The surface this binder covers is built mostly from helices, with a few strand and loop residues alongside, and it mixes aromatic, aliphatic and charged side chains. It belongs to an effector binding domain protein, a transcriptional regulator from Eubacteriales.

Target sequence: MDYEIVTLPEKKAAGITARTNNHAPDMGSVIGGLWERFYARGIYASIPADRRGWVLGIYSNYESDENGDYDMTAACEVTDTAGIPEHLSLCTIPAGRYAKFVVKGDVQQALVQFWTELWSLDLKRAFRADFEEYHGIEGRDAEIHVYIGLKE

Starting minibinder, 66 residues: MKSPDERESVFQKLVEYFKKNGGVSEEDLEEIRKQYGLSPEELDEILESVRKYLGFNSIFYNFLRR

Structure prediction before any mutation:
Amino acid sequence: MDYEIVTLPEKKAAGITARTNNHAPDMGSVIGGLWERFYARGIYASIPADRRGWVLGIYSNYESDENGDYDMTAACEVTDTAGIPEHLSLCTIPAGRYAKFVVKGDVQQALVQFWTELWSLDLKRAFRADFEEYHGIEGRDAEIHVYIGLKE
Amino acid sequence: MKSPDERESVFQKLVEYFKKNGGVSEEDLEEIRKQYGLSPEELDEILESVRKYLGFNSIFYNFLRR
Repeated sequence: MDYEIVTLPEKKAAGITARTNNHAPDMGSVIGGLWERFYARGIYASIPADRRGWVLGIYSNYESDENGDYDMTAACEVTDTAGIPEHLSLCTIPAGRYAKFVVKGDVQQALVQFWTELWSLDLKRAFRADFEEYHGIEGRDAEIHVYIGLKE
Repeated sequence: MKSPDERESVFQKLVEYFKKNGGVSEEDLEEIRKQYGLSPEELDEILESVRKYLGFNSIFYNFLRR
């Protein structure tokens, strides 16, 4: 898998959060339920359109590594936290170095393949925050930028 | 109609229509709008949310509501 190392500024995001781990039998339903609620219960729509950026899937608050508990947040990047409904989670993606991957194709196939290959890759991951940034879903040709936080 | 439960019901009905038919006709949309007492703007917002959800649905498909 090819990637580019980039340095990002701090980002803020608003959405809803659930906690799970990669070994939980219900991980798929926890994460998928989060996305369903994000759209079905109007969470996405409640974020003011004039400050909504990209839709993000954020992995954060890692207990340890890929084997421990973590938070998953279904969110939009926001330019300003004013006017965000109080019941939404606010998430900060720390500034720092990230490995950026560009994932294209059928979303399900491409993302499953990406995470499977990532876990075999020898990256110096920080396990602070990782995120998926959704750039387009026209038909079945999605483009997702995945950022993996690096040590240092 | 404004309750989160009523919104969720419309959302799920539209998801099922999209899965079955590949879309929803303007006639069916108007019937749904009238049945649930939605403004055109409310229906448009829910439709947008359905389209975005279906784009992400395949990642974690095991839990879709009926």

Every structure and binding effect here is predicted by computation, and none is measured at the bench. Each mutant is made from and compared with the reference, the best design so far. Residues belong to the binder unless marked as the target's.

R65D reverses a charge in the binder's C-terminal loop. The starting design has no reliable placement on the target, so R65 has no contacts to read. The mutation is predicted to be tolerated, but the placement remains uncertain and the reference stays.

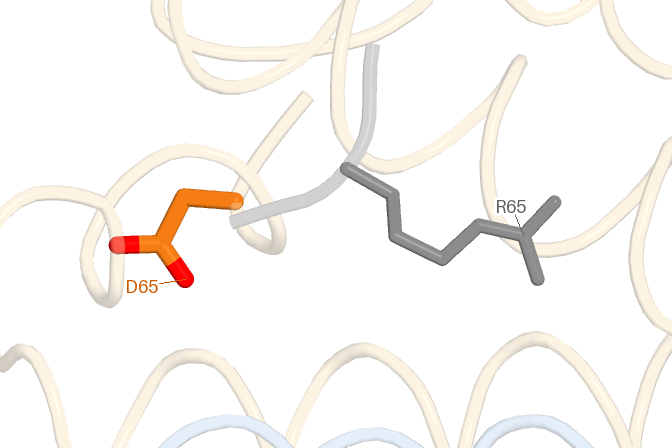
R65D, with the old binder overlaid on the new pose; close-ups show old side chains in gray, new ones in orange and target residues in blue, though none is near enough here. The close-ups each come from a single predicted structure, whose polar contacts are dashed; the discussion ignores those that don't recur across predictions.

R7F replaces a helix 1 arginine, also without assignable contacts. This mutant ranks far better and becomes the reference. The binder now docks in a defined way, with F7 against target A40, G42 and A45. These small residues probably leave room for a flat, nonpolar ring.

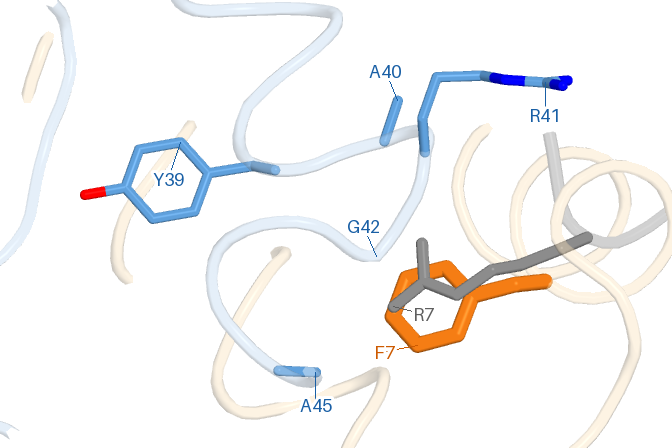
R7F beside target A40, G42 and A45.

E8D, Y61H and N62V come together. E8 lies against target A40 and R41, forming a salt bridge with the arginine, while the two loop residues have no lasting contacts. Binding is predicted to weaken. D8 keeps the bridge but loses target A40, and H61 meets target Q108. Aspartate's shorter reach may contribute.

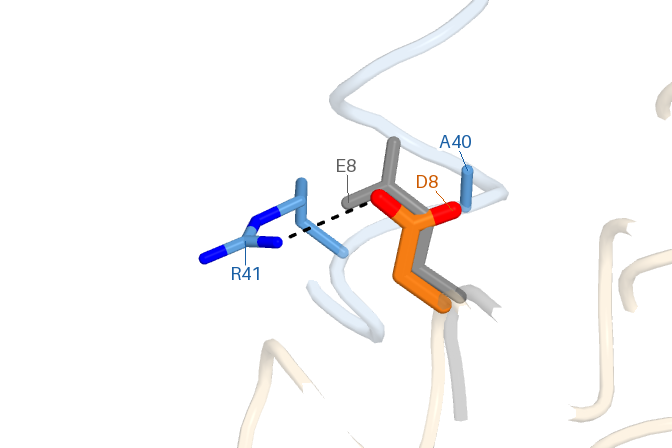
E8D beside target A40 and R41.

E8H changes the same bridging glutamate, and R66Q alters the unengaged terminal residue. The mutant ranks worse. In a shifted pose, Q66 grazes target V112, and H8 touches target A40 and R41 without a salt bridge. Losing the negative charge is a plausible cost.

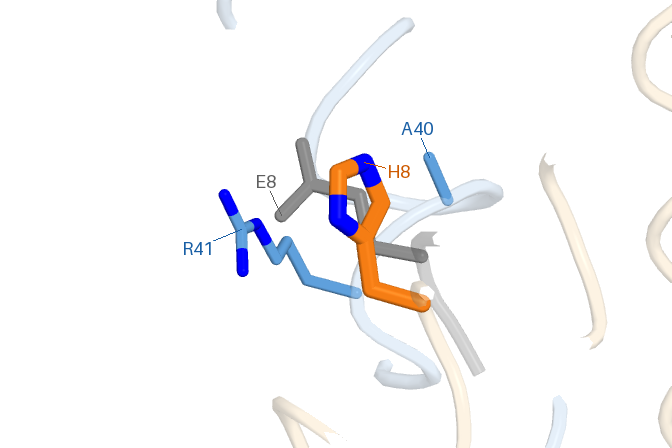
E8H with target A40 and R41.

E8Y again replaces that glutamate, alongside Y61T and Y53N, which removes a helix 3 ring resting on target E36 and Y39. The combination is predicted to be damaging. The pose moves, Y8 makes no salt bridge, and N53 retains only target Y39. New contacts elsewhere apparently do not compensate.

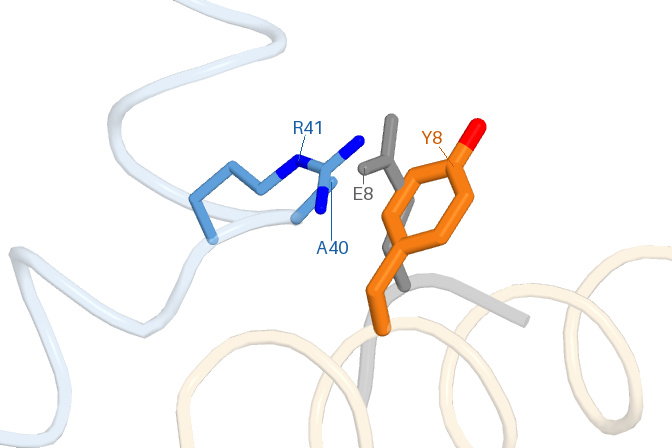
E8Y near target A40 and R41.

M1L, F56L and N57L introduce three leucines. M1 touches target A45 and S46, F56 lies among target W35, Y39, V55, Y134 and I137, and N57 brushes target Q108. Predicted to bind more tightly, this mutant becomes the reference. L56 keeps the old partners except target V55, while L1 and L57 have no steady ones. The binder resettles, bringing I59 to target I137, F60 to target Y134, and E45 into a salt bridge with target R52. A smaller residue 56 may allow better seating, though no mutation is isolated.

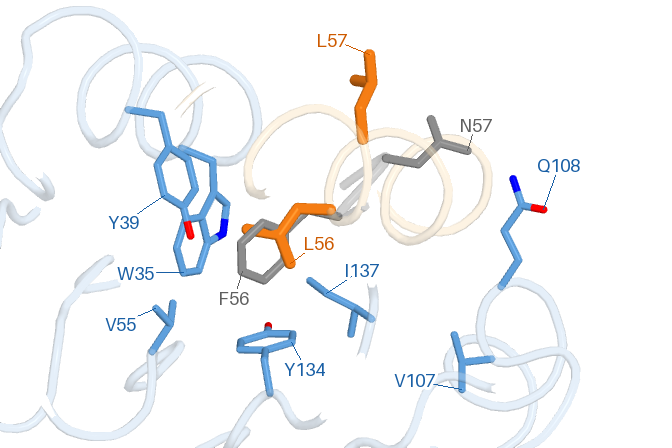
F56L and N57L among target W35, Y39, Q108, Y134 and I137.

F60H changes a loop ring that contacts target W35 and Y134. It is predicted to be tolerated, and the reference is unchanged. H60 holds neither contact, and L64 leaves target I31, suggesting that this packing is dispensable.

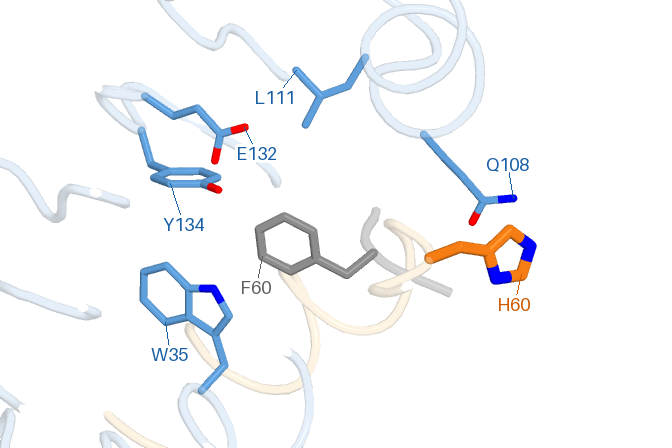
F60H near target W35 and Y134.

F11Q, E48L and L56P alter three interface positions. F11 sits on target Y39 and A40, E48 hydrogen-bonds to target Y44 and pairs with target R52, and L56 meets target W35, Y39, Y134 and I137. The mutant ranks far worse, and its docking becomes uncertain. Proline may disrupt helix 3, but losing the ring or the acid could also matter.

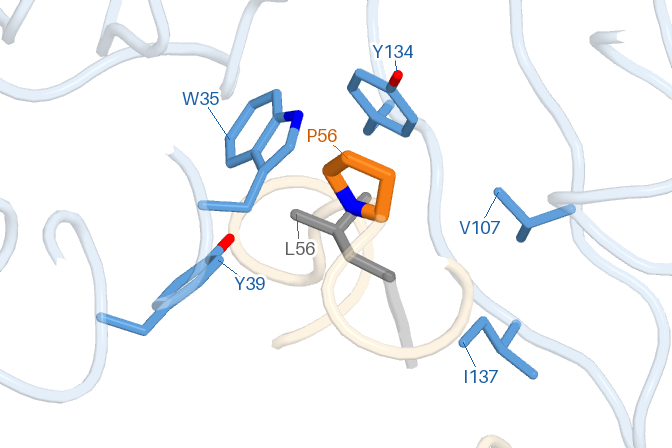
L56P with target W35, Y39, Y134 and I137.

E48A, Y53H and G55I all fall in helix 3, where E48 engages target Y44 and R52, Y53 covers target W35, E36 and Y39, and G55 skims target I137. The set is predicted to be strongly damaging. A48 loses its partners and H53 loses target W35. I55 presses on target I137 while I59 loses that contact, so crowding may add to the losses.

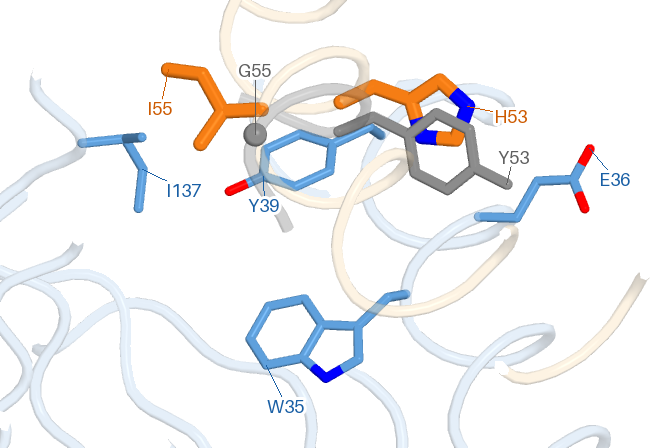
Y53H and G55I beside target W35, E36, Y39 and I137.

P4S, D5N and F11Y change helix 1. P4 grazes target A40 and R41, D5 forms a salt bridge with target R41, and F11 rests on target Y39 and A40. Much weaker binding is predicted. N5 loses the bridge, while Y11 keeps both neighbors. The missing charge or the cost of burying a hydroxyl could be responsible.

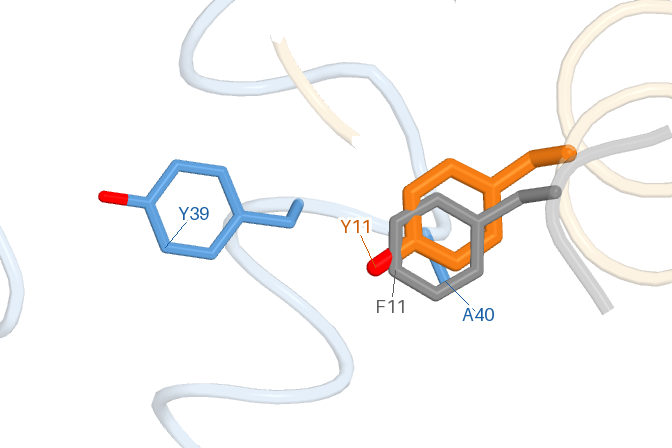
F11Y against target Y39 and A40.

K52R, Y53F and I59L are conservative swaps. K52 contacts target Y39 and Y44; Y53, target W35, E36 and Y39; and I59, target V107, I137 and I144. The ranking hardly moves, and the reference stays. R52 adds a hydrogen bond to target Y44, F53 loses target W35, and L59 settles on target V107 and L111 as other loop contacts lapse. Gains and losses may cancel.

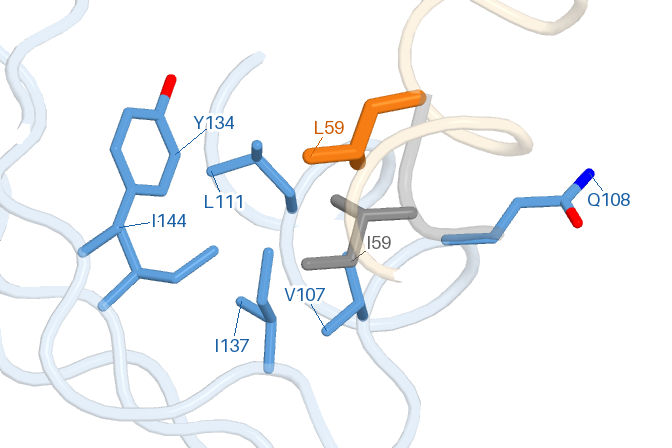
I59L among target V107, L111, I137 and I144.

E8I and E48K replace the acids paired with target R41 and R52, respectively. The mutant is predicted to bind far more weakly. Both bridges disappear, as does that of D5, and K48 puts a positive charge near target R52. Lost attraction and added repulsion probably outweigh a new bridge from K52 to target E138.

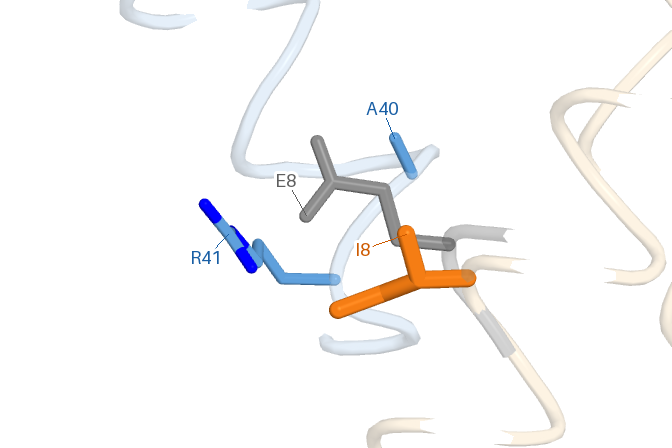
E8I beside target A40 and R41.

E6I changes a residue without steady contacts, K52A trims one lying on target Y39 and Y44, and I59E charges one touching target V107, I137 and I144. Together they rank far worse. A52 loses target Y44, E59 only brushes target Q108 and G139, and the pose shifts, breaking salt bridges elsewhere. A carboxylate probably suits the hydrophobic patch poorly, although its effect is not separated.

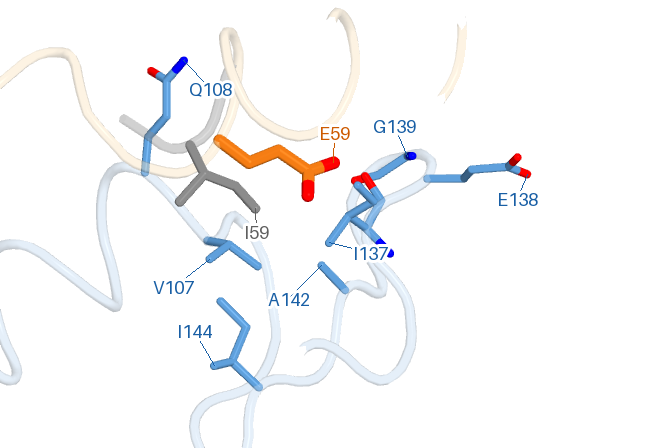
I59E near target V107, Q108, I137, G139 and I144.

G55A is paired with F60H. G55 scarcely reaches target I137, and F60 lies on target W35 and Y134. The pair is predicted to be advantageous, and both enter the reference. A55 now rests on target I137, while H60 has no steady partner. Since F60H alone made little difference, alanine likely supplies the gain, perhaps by steadying the helix and filling a small gap without isoleucine's bulk.

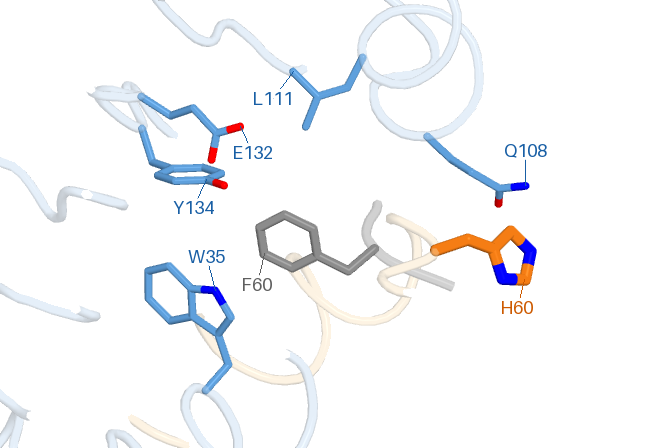
F60H with target W35, L111 and Y134.

Q12Y and F63Y introduce tyrosines where Q12 grazes target E36 and A40 and F63 contacts target V112. They are predicted to be tolerated but are not carried forward. Y12 packs more closely and hydrogen-bonds to target E36, whereas Y63 only skims target M27, possibly an even trade.

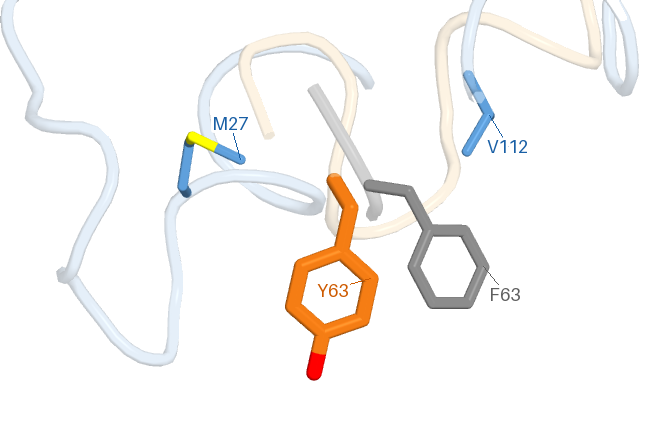
F63Y near target M27 and V112.

F11M alone replaces the ring on target Y39 and A40. It is predicted to weaken binding greatly, and no dependable pose remains. Methionine is also hydrophobic, so the ring's shape and rigidity seem to matter.

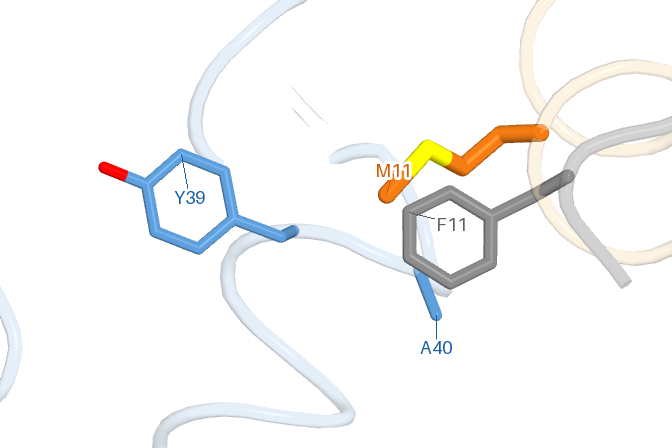
F11M beside target Y39 and A40.

F7H, S58H and R66T are combined. F7 covers target A40, G42 and A45, while S58 and R66 lightly touch target Q108 and W119, respectively. This mutant ranks worse. H7 hydrogen-bonds to the backbone of target Y39 but leaves target A45, H58 leans on target Q108, and F63, L64 and T66 lose their contacts. The new polar interactions may not repay the lost nonpolar packing.

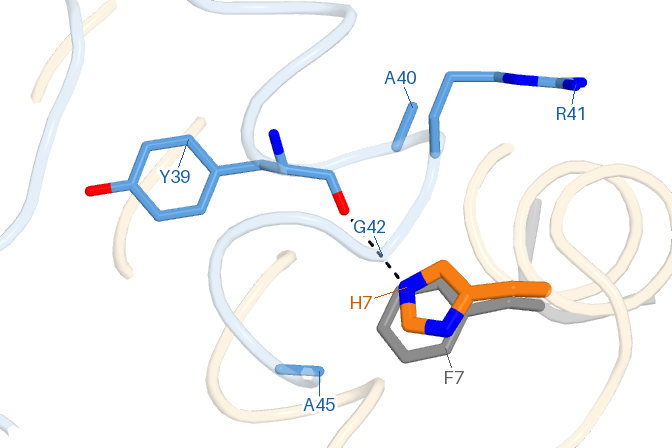
F7H among target Y39, A40, G42 and A45.

S9A and E45I change residues with no steady partners, while Q12Y revisits the light contact with target E36 and A40. Predicted binding is about the same, so the reference stands. Y12 again hydrogen-bonds to target E36, A9 stays free, and I45 grazes target A45. The contacts do not explain why the added bond brings no gain.

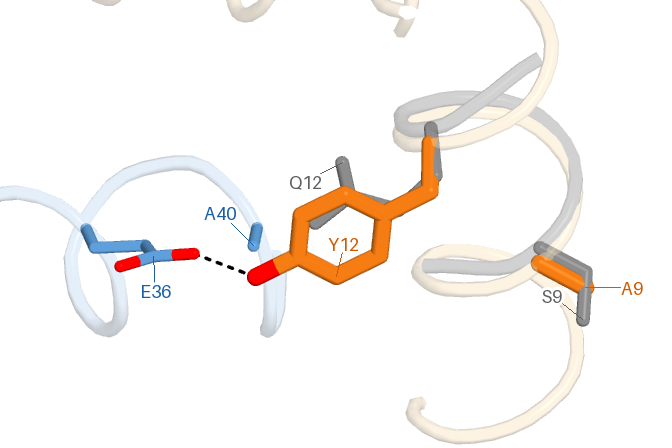
Q12Y and S9A with target E36 and A40.

The best design overall carries M1L, R7F, G55A, F56L, N57L and F60H. It ranks far better than the start, and its interface is predicted with confidence.

Final sequence: LKSPDEFESVFQKLVEYFKKNGGVSEEDLEEIRKQYGLSPEELDEILESVRKYLALLSIHYNFLRR

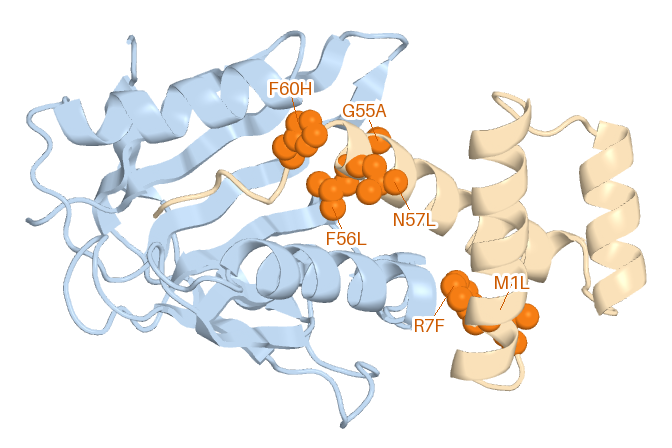
The final complex, with the target pale blue, the binder pale orange and side chains that differ from the start as orange spheres.

The predictions favor phenylalanines at binder positions 7 and 11, covering target Y39, A40, G42 and A45; single mutations support both. Evidence from combined mutations favors acids at 5 and 8 facing target R41, glutamate at 48 near target Y44 and R52, a long basic side chain at 52, and tyrosine or phenylalanine at 53 on target Y39. Further along, the preference is nonpolar: alanine at 55 against target I137, leucine at 56 against target W35 and Y134, and isoleucine or leucine at 59 by target V107. The predictions argue against replacing either helix 1 phenylalanine and, less certainly, against removing those acids or placing a positive charge at 48, proline at 56 or a negative charge at 59.